Biochemist: The target is a cyclophilin TM1367-like domain-containing protein.

Target sequence: MKLRIKSDSLRIRVGRSELERFLREGRIEDTIHFGAAPEARLTYALEASPVEAAQTQVRYSPQEVAVVLTPGQIRQWNQKEEVGVYTQVPLAPGSALEVVVEKDFACLDRDDEDNKDTFANPHTTACQAG

Starting nanobody, numbered sequentially: QVQLVESGGGLVRTGGSLRLSCAASGSISNIYAMKWYRQAPGLQREWIATILFVGIITYASSVEGRFTGSRENEETVYLYLNNLEPEDTAVYYCEVRMGARQRSYWGQGTQVTVSS

Structure prediction before any mutation:
């Protein structure tokens, strides 16, 4: 699972096998370790909401960032032609966290290893970061 | 403490149907998901269906269109097995998760046997 953070913008991309696991398990996660100490880590996750929610939530703690999708968002995103979920989480007045969760589509400017677990591109969209 | 009991297995002819049930009991609150698996002799356990209690149901491709999951109430799910084939012969297991990050509990399984 790929995580991109840029300012108040959070993007998760999932491959085909990862989306299958998410739909099967209701949650997928990865952990990066920054050192030997047990607390020197970050888990980033995609999770189905345990309740009906009005919009996507981001659950934060010092060792976890979890994007929590609504049932409606998951059903819509699971359609073959859907690229992803594009939404915001309100922050202070006048600001928001941009949240993007999308399928990792095959990309013409990647080698075959990077495309191994990708989706077929439905719109011939060029990849942004190479 | 959570306990699961699967039931509804049995012997059925090819093309027949069964309804399996999985009932949770004990210290139950806020069930996150119930999942169905099967294991034929000498094979690895195969995931079949997930019932997320917020209302999302997903299926393995091998059973999609033939098997239907449903939530009866806060503690019980069903799996409807339709158009059964001899290849569907297995012990069927239920798994329950109480939270997205919590460990699972398993039932004892119920035997399904499909005769030709």
């Amino acid at each position: 699972m790929k995580l991109r953070i840029k300012s108040d913008s959070l993007r998760i991309r999932v491959g085909r096998s990862e989306l299958e696991r998410f739909l099967r398990e209701g949650r997928i996660e990865d952990t990066i370790h920054f050192g030997a100490a047990p607390e020197a880590r970050l888990t980033y996750a995609l999770e189905a909401s345990p309740v009906e929610a009005a919009q996507t939530q981001v659950r934060y703690s010092p060792q976890e960032v979890a994007v929590v999708l609504t049932p409606g968002q998951i059903r819509q995103w699971n359609q073959k032609e859907e690229v992803g979920v594009y939404t915001q989480v309100p922050l202070a007045p006048g600001s928001a966290l941009e949240v993007v969760v999308e399928k990792d589509f095959a990309c013409l400017d990647r080698d075959d290893e990077d495309n191994k677990d990708t989706f077929a591109n439905p719109h011939t969209t060029a990849c942004q970061a190479g | 403490q959570v306990q699961l009991v699967e039931s509804g297995g049995g012997l059925v002819r090819t093309g027949g149907s069964l309804r399996l049930s999985c009932a949770a009991s004990g210290s139950i609150s806020n069930i996150y998901a119930m999942k169905w698996y099967r294991q034929a002799p000498g094979l690895q356990r195969e995931w079949i269906a997930t019932i997320l209690f917020v209302g999302i149901i997903t299926y393995a491709s091998s059973v999609e269109g033939r098997f239907t999951g449903s939530r009866e109430n806060e503690e019980t799910v069903y799996l409807y097995l339709n158009n059964l084939e001899p290849e569907d012969t297995a012990v069927y297991y239920c798994e329950v998760r109480m939270g997205a990050r919590q460990r699972s509990y398993w039932g004892q399984g119920t035997q399904v046997t499909v005769s030709s």

Structural biologist: Every structure and change in binding here is a prediction, not a measurement.

Biochemist: The first trial is A100P in the binder's CDR3, where alanine touches target E47. What happens?

Structural biologist: Predicted affinity rises, making this the current lead. Proline keeps E47 and adds target R27. Its ring probably offers more surface while stiffening the loop.

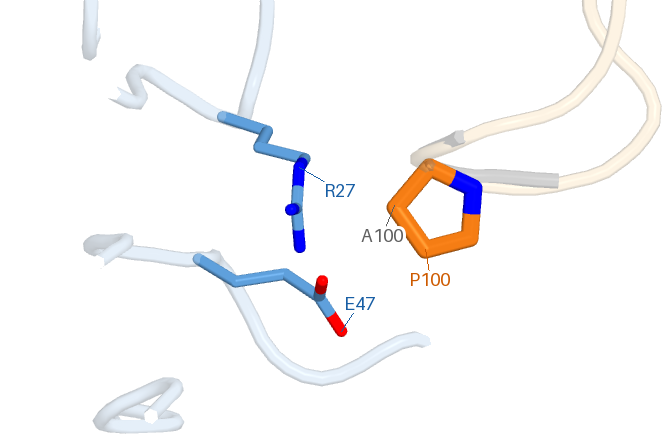
A100P, with the old side chain gray, the new one orange, and target R27 and E47 blue. In every panel, a dashed line is a polar contact in that particular model; the discussion ignores those that don't recur across predictions.

Biochemist: In CDR2, I56 rests against target P71 and I74. What about I56Y?

Structural biologist: Computed binding goes down sharply. The variant cannot be placed reliably, so its contacts are unknown. Tyrosine may be too bulky beside that target helix.

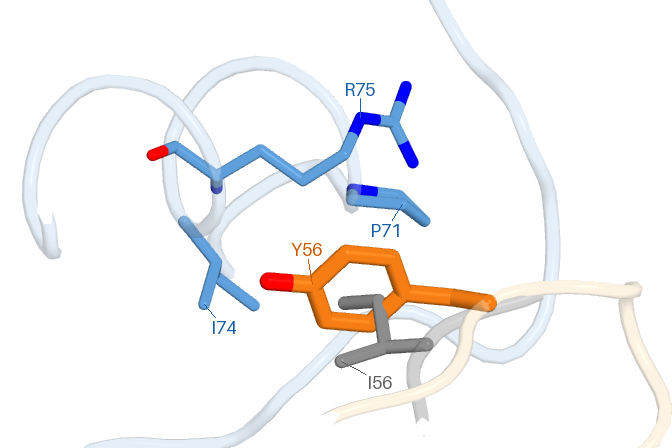
I56Y beside target P71, I74 and R75.

Biochemist: K35E changes a CDR1 lysine that forms a salt bridge with target E25. How does it fare?

Structural biologist: It is expected to be a much weaker binder, and no dependable bound arrangement emerges. Glutamate facing E25 would presumably turn attraction into repulsion.

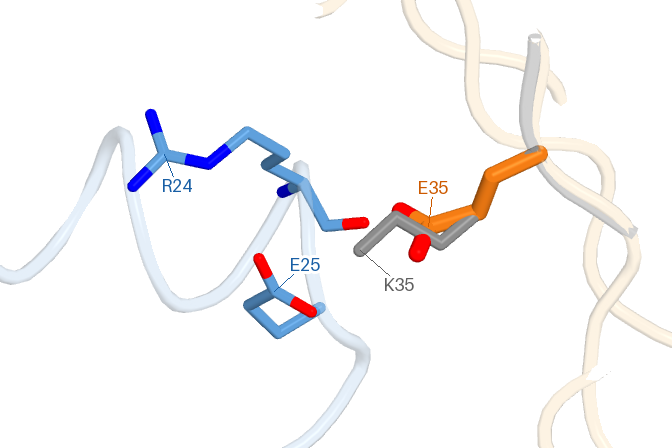
K35E laid onto the earlier design's pose, with target R24 and E25.

Biochemist: Also in CDR1, A33 has no consistent contact with the target. What does A33L do?

Structural biologist: The mutation is computed to be favorable and joins A100P in the current lead. Leucine only grazes target E25, but binder Y32 gains contact with target G26 and A48, while some CDR2 contacts disappear. The benefit may be indirect, through settling its neighbor.

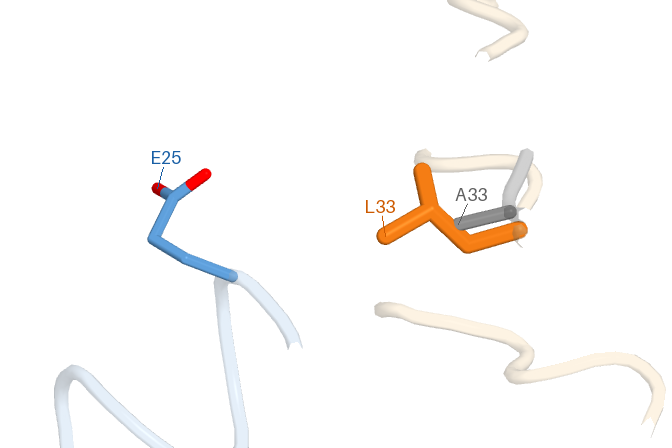
A33L next to target E25.

Biochemist: V54 in CDR2 lies against target P50, V51 and P71. And V54F?

Structural biologist: Computed binding goes up, so this is carried forward too. Phenylalanine meets target A48, P71, I74 and R75, and its backbone hydrogen-bonds to R75. Binder F53 also picks up target S49, P50 and V51. The larger ring seems to fill the space between the target's strand and helix, letting F53 cover the loop.

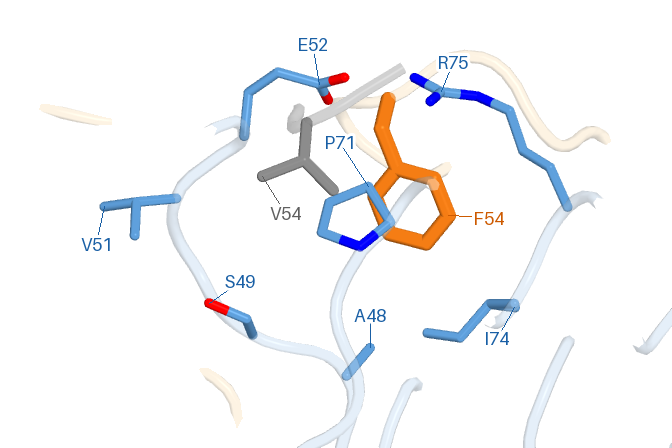
V54F among target A48, V51, P71, I74 and R75.

Biochemist: Binder T50, in CDR2, touches target R24 and hydrogen-bonds to its backbone. What comes of T50V?

Structural biologist: Predicted affinity falls steeply. Valine still touches R24 but cannot make the hydrogen bond. Since the two side chains are similar in shape, the missing hydroxyl is the likely cause.

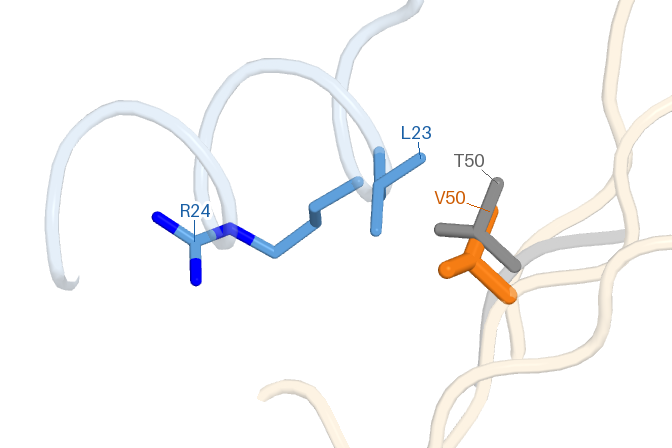
T50V with target L23 and R24.

Biochemist: F54L replaces the binder ring lying against target A48, P71, I74 and R75. What is the result?

Structural biologist: It is computed to be strongly unfavorable. Leucine merely brushes R75, and binder F53 gains target A48 but loses V51 and E52. Hydrophobicity alone apparently cannot replace the ring's reach and flat face.

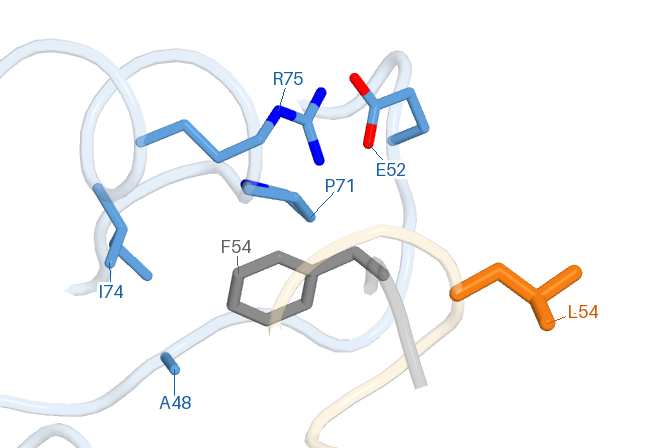
F54L near target A48, P71, I74 and R75.

Biochemist: And F54Y, starting from those same phenylalanine contacts?

Structural biologist: That variant is expected to be a far weaker binder. Tyrosine keeps target P71 and the backbone bond to R75, but trades A48 and I74 for V51 and E52, hydrogen-bonding to the E52 backbone. Binder F53 loses most of its loop contacts. The hydroxyl probably redirects the ring into its neighbor's place.

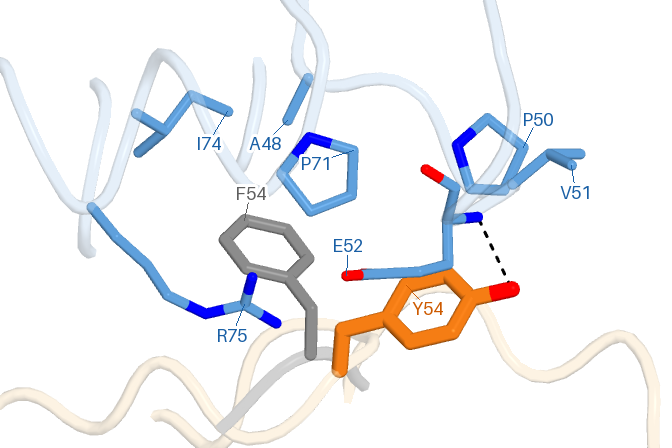
F54Y amid target A48, V51, E52, P71, I74 and R75.

Biochemist: R101 in CDR3 forms a salt bridge with target E64 and touches R27, close to the like charges of target R27 and R59. How does R101Y do?

Structural biologist: Computed binding goes down. Tyrosine hydrogen-bonds to target R27, E47, R59 and E64 and rests against both arginines, so the contacts do not readily explain the drop. Perhaps the salt bridge outweighs the nearby repulsion.

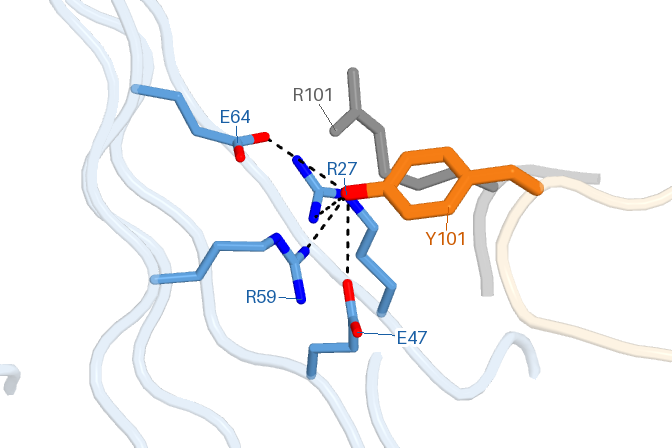
R101Y with target R27, E47, R59 and E64.

Biochemist: In the current lead, L33 sits against target E25. What about L33Y?

Structural biologist: Predicted affinity falls a long way. Tyrosine still touches E25, but binder R97 loses both its salt bridge to that residue and its hydrogen bond to the E25 backbone. There seems to be room for leucine, whereas the larger ring displaces R97.

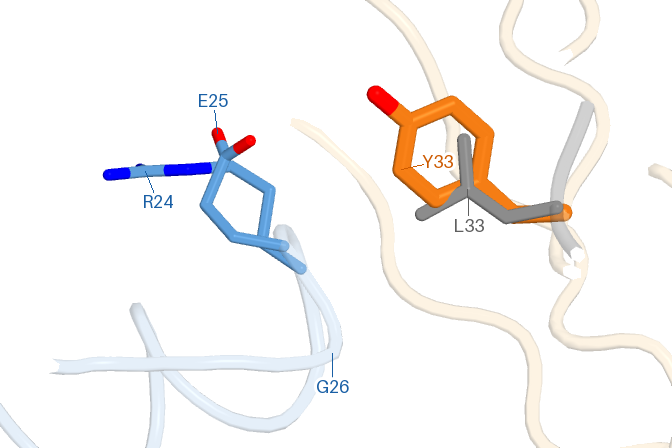
L33Y beside target R24, E25 and G26.

Biochemist: Back to binder K35 and its salt bridge with target E25. What does K35V give?

Structural biologist: A large drop in computed binding. Valine makes no lasting target contact, and binder R97 loses its own salt bridge to E25. Together with K35E, this suggests that the positive charge is needed, and that simply avoiding repulsion is not enough.

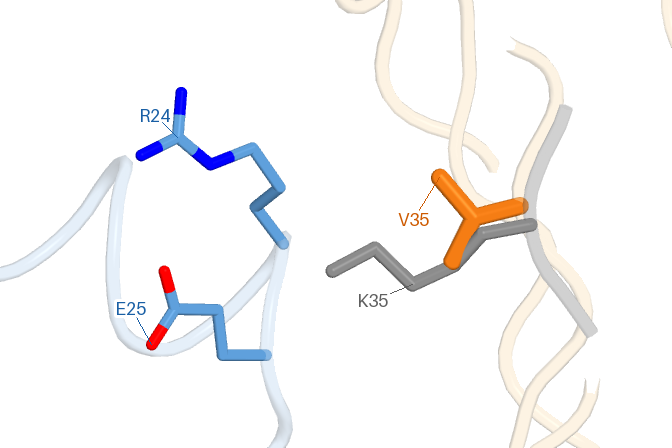
K35V with target R24 and E25.

Biochemist: F53 in CDR2 covers the target loop from S49 through E52. How does F53L compare?

Structural biologist: It is computed to be very unfavorable. Leucine retains only P50, and binder F54 shifts from target A48, I74 and R75 toward V51 and E52. The ring at 53 may help hold its neighbor in position.

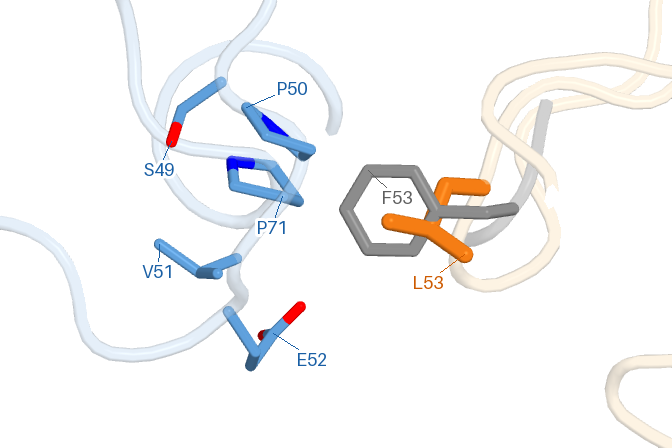
F53L along target S49 to E52, with P71.

Biochemist: F53S puts serine against that same loop. What follows?

Structural biologist: Predicted affinity falls markedly. Serine only skims target P50 and P71, and binder F54 again loses its packing against A48, I74 and R75. Binder I56 gains target P71, and binder T58 a hydrogen bond to the target's L23 backbone, but these apparently cannot make up for the lost ring.

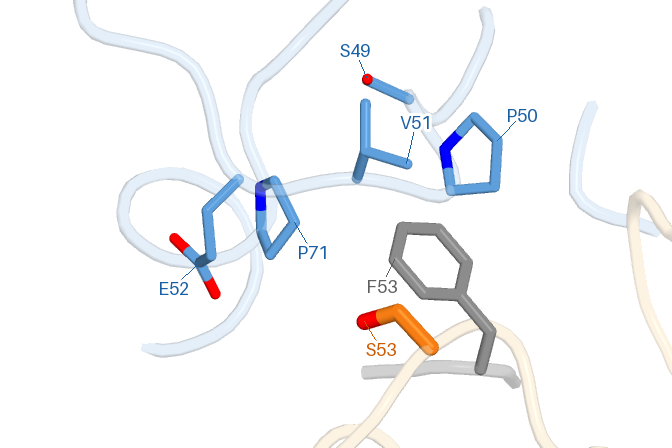
F53S near target S49, P50, V51, E52 and P71.

Biochemist: And F53T, in place of the same loop-covering ring?

Structural biologist: This too is expected to be a much weaker binder. Threonine hardly reaches target P50, and binder F54 leaves A48, I74 and R75 for P50, V51 and E52. All three smaller residues unseat F54, suggesting that the two phenylalanines work as a pair.

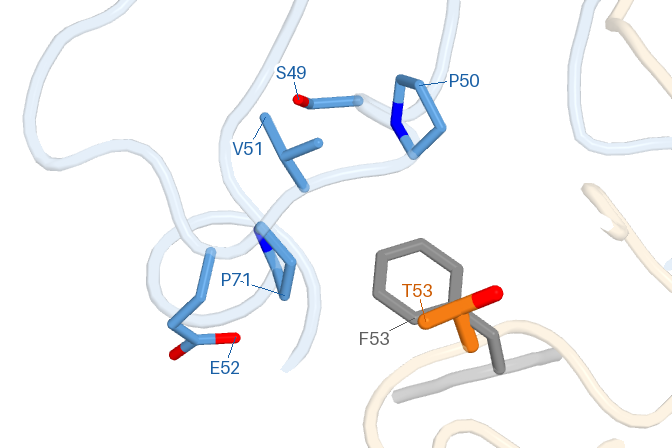
F53T with target S49 through E52 and P71.

Biochemist: L52 in CDR2 makes only glancing contact with target L23 and G26. What happens with L52Y?

Structural biologist: Computed binding goes down heavily. Tyrosine hydrogen-bonds to the backbone of target F22, L23 and G26 and leans on G26. However, binder L33 loses target E25, and binder F53 loses target S49 and E52. Fitting the ring in probably disturbs the surrounding interface.

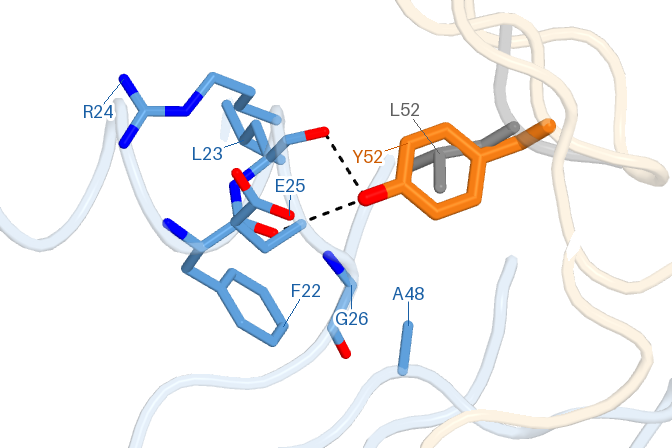
L52Y beside target F22 through G26 and A48.

Biochemist: Which design comes out best overall?

Structural biologist: The one carrying A33L, V54F and A100P. It is expected to be a much stronger binder than the starting nanobody, and its interface is modelled with confidence.

Final sequence: QVQLVESGGGLVRTGGSLRLSCAASGSISNIYLMKWYRQAPGLQREWIATILFFGIITYASSVEGRFTGSRENEETVYLYLNNLEPEDTAVYYCEVRMGPRQRSYWGQGTQVTVSS

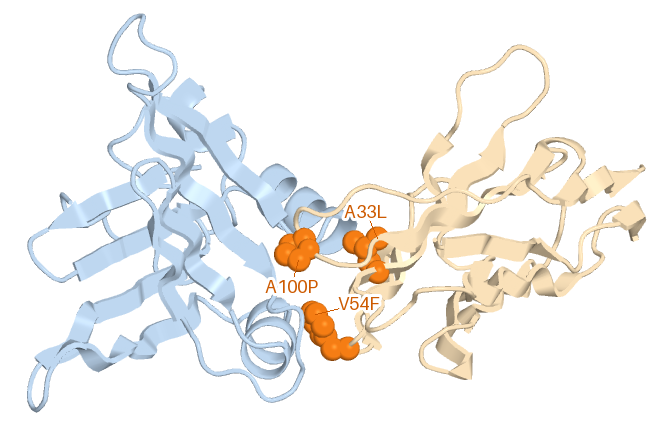
The whole final complex, with the target pale blue, the binder pale orange and the mutated side chains as orange spheres.

Biochemist: So what does this target want from a binder?

Structural biologist: Around target E25, the predictions favor positive charge from binder K35 and R97, with a medium-sized hydrophobic residue such as leucine at 33. They favor binder T50, whose hydroxyl can reach the backbone of target R24. They also favor phenylalanine at both 53 and 54, one covering the target's S49 to E52 loop and the other lying between A48 and the helix bearing P71, I74 and R75. In CDR3, they prefer proline at 100 and arginine at 101, the latter paired with target E64. Binder Y32, W47 and T58 also make contact, though no trial varies them.

The predictions argue against removing or reversing the binder's charge at 35, dropping the hydroxyl at 50, shrinking either phenylalanine, or putting tyrosine at 33, 52, 54, 56 or 101. Extra hydrogen bonds do not raise computed binding here when they come at the cost of neighboring packing or a salt bridge.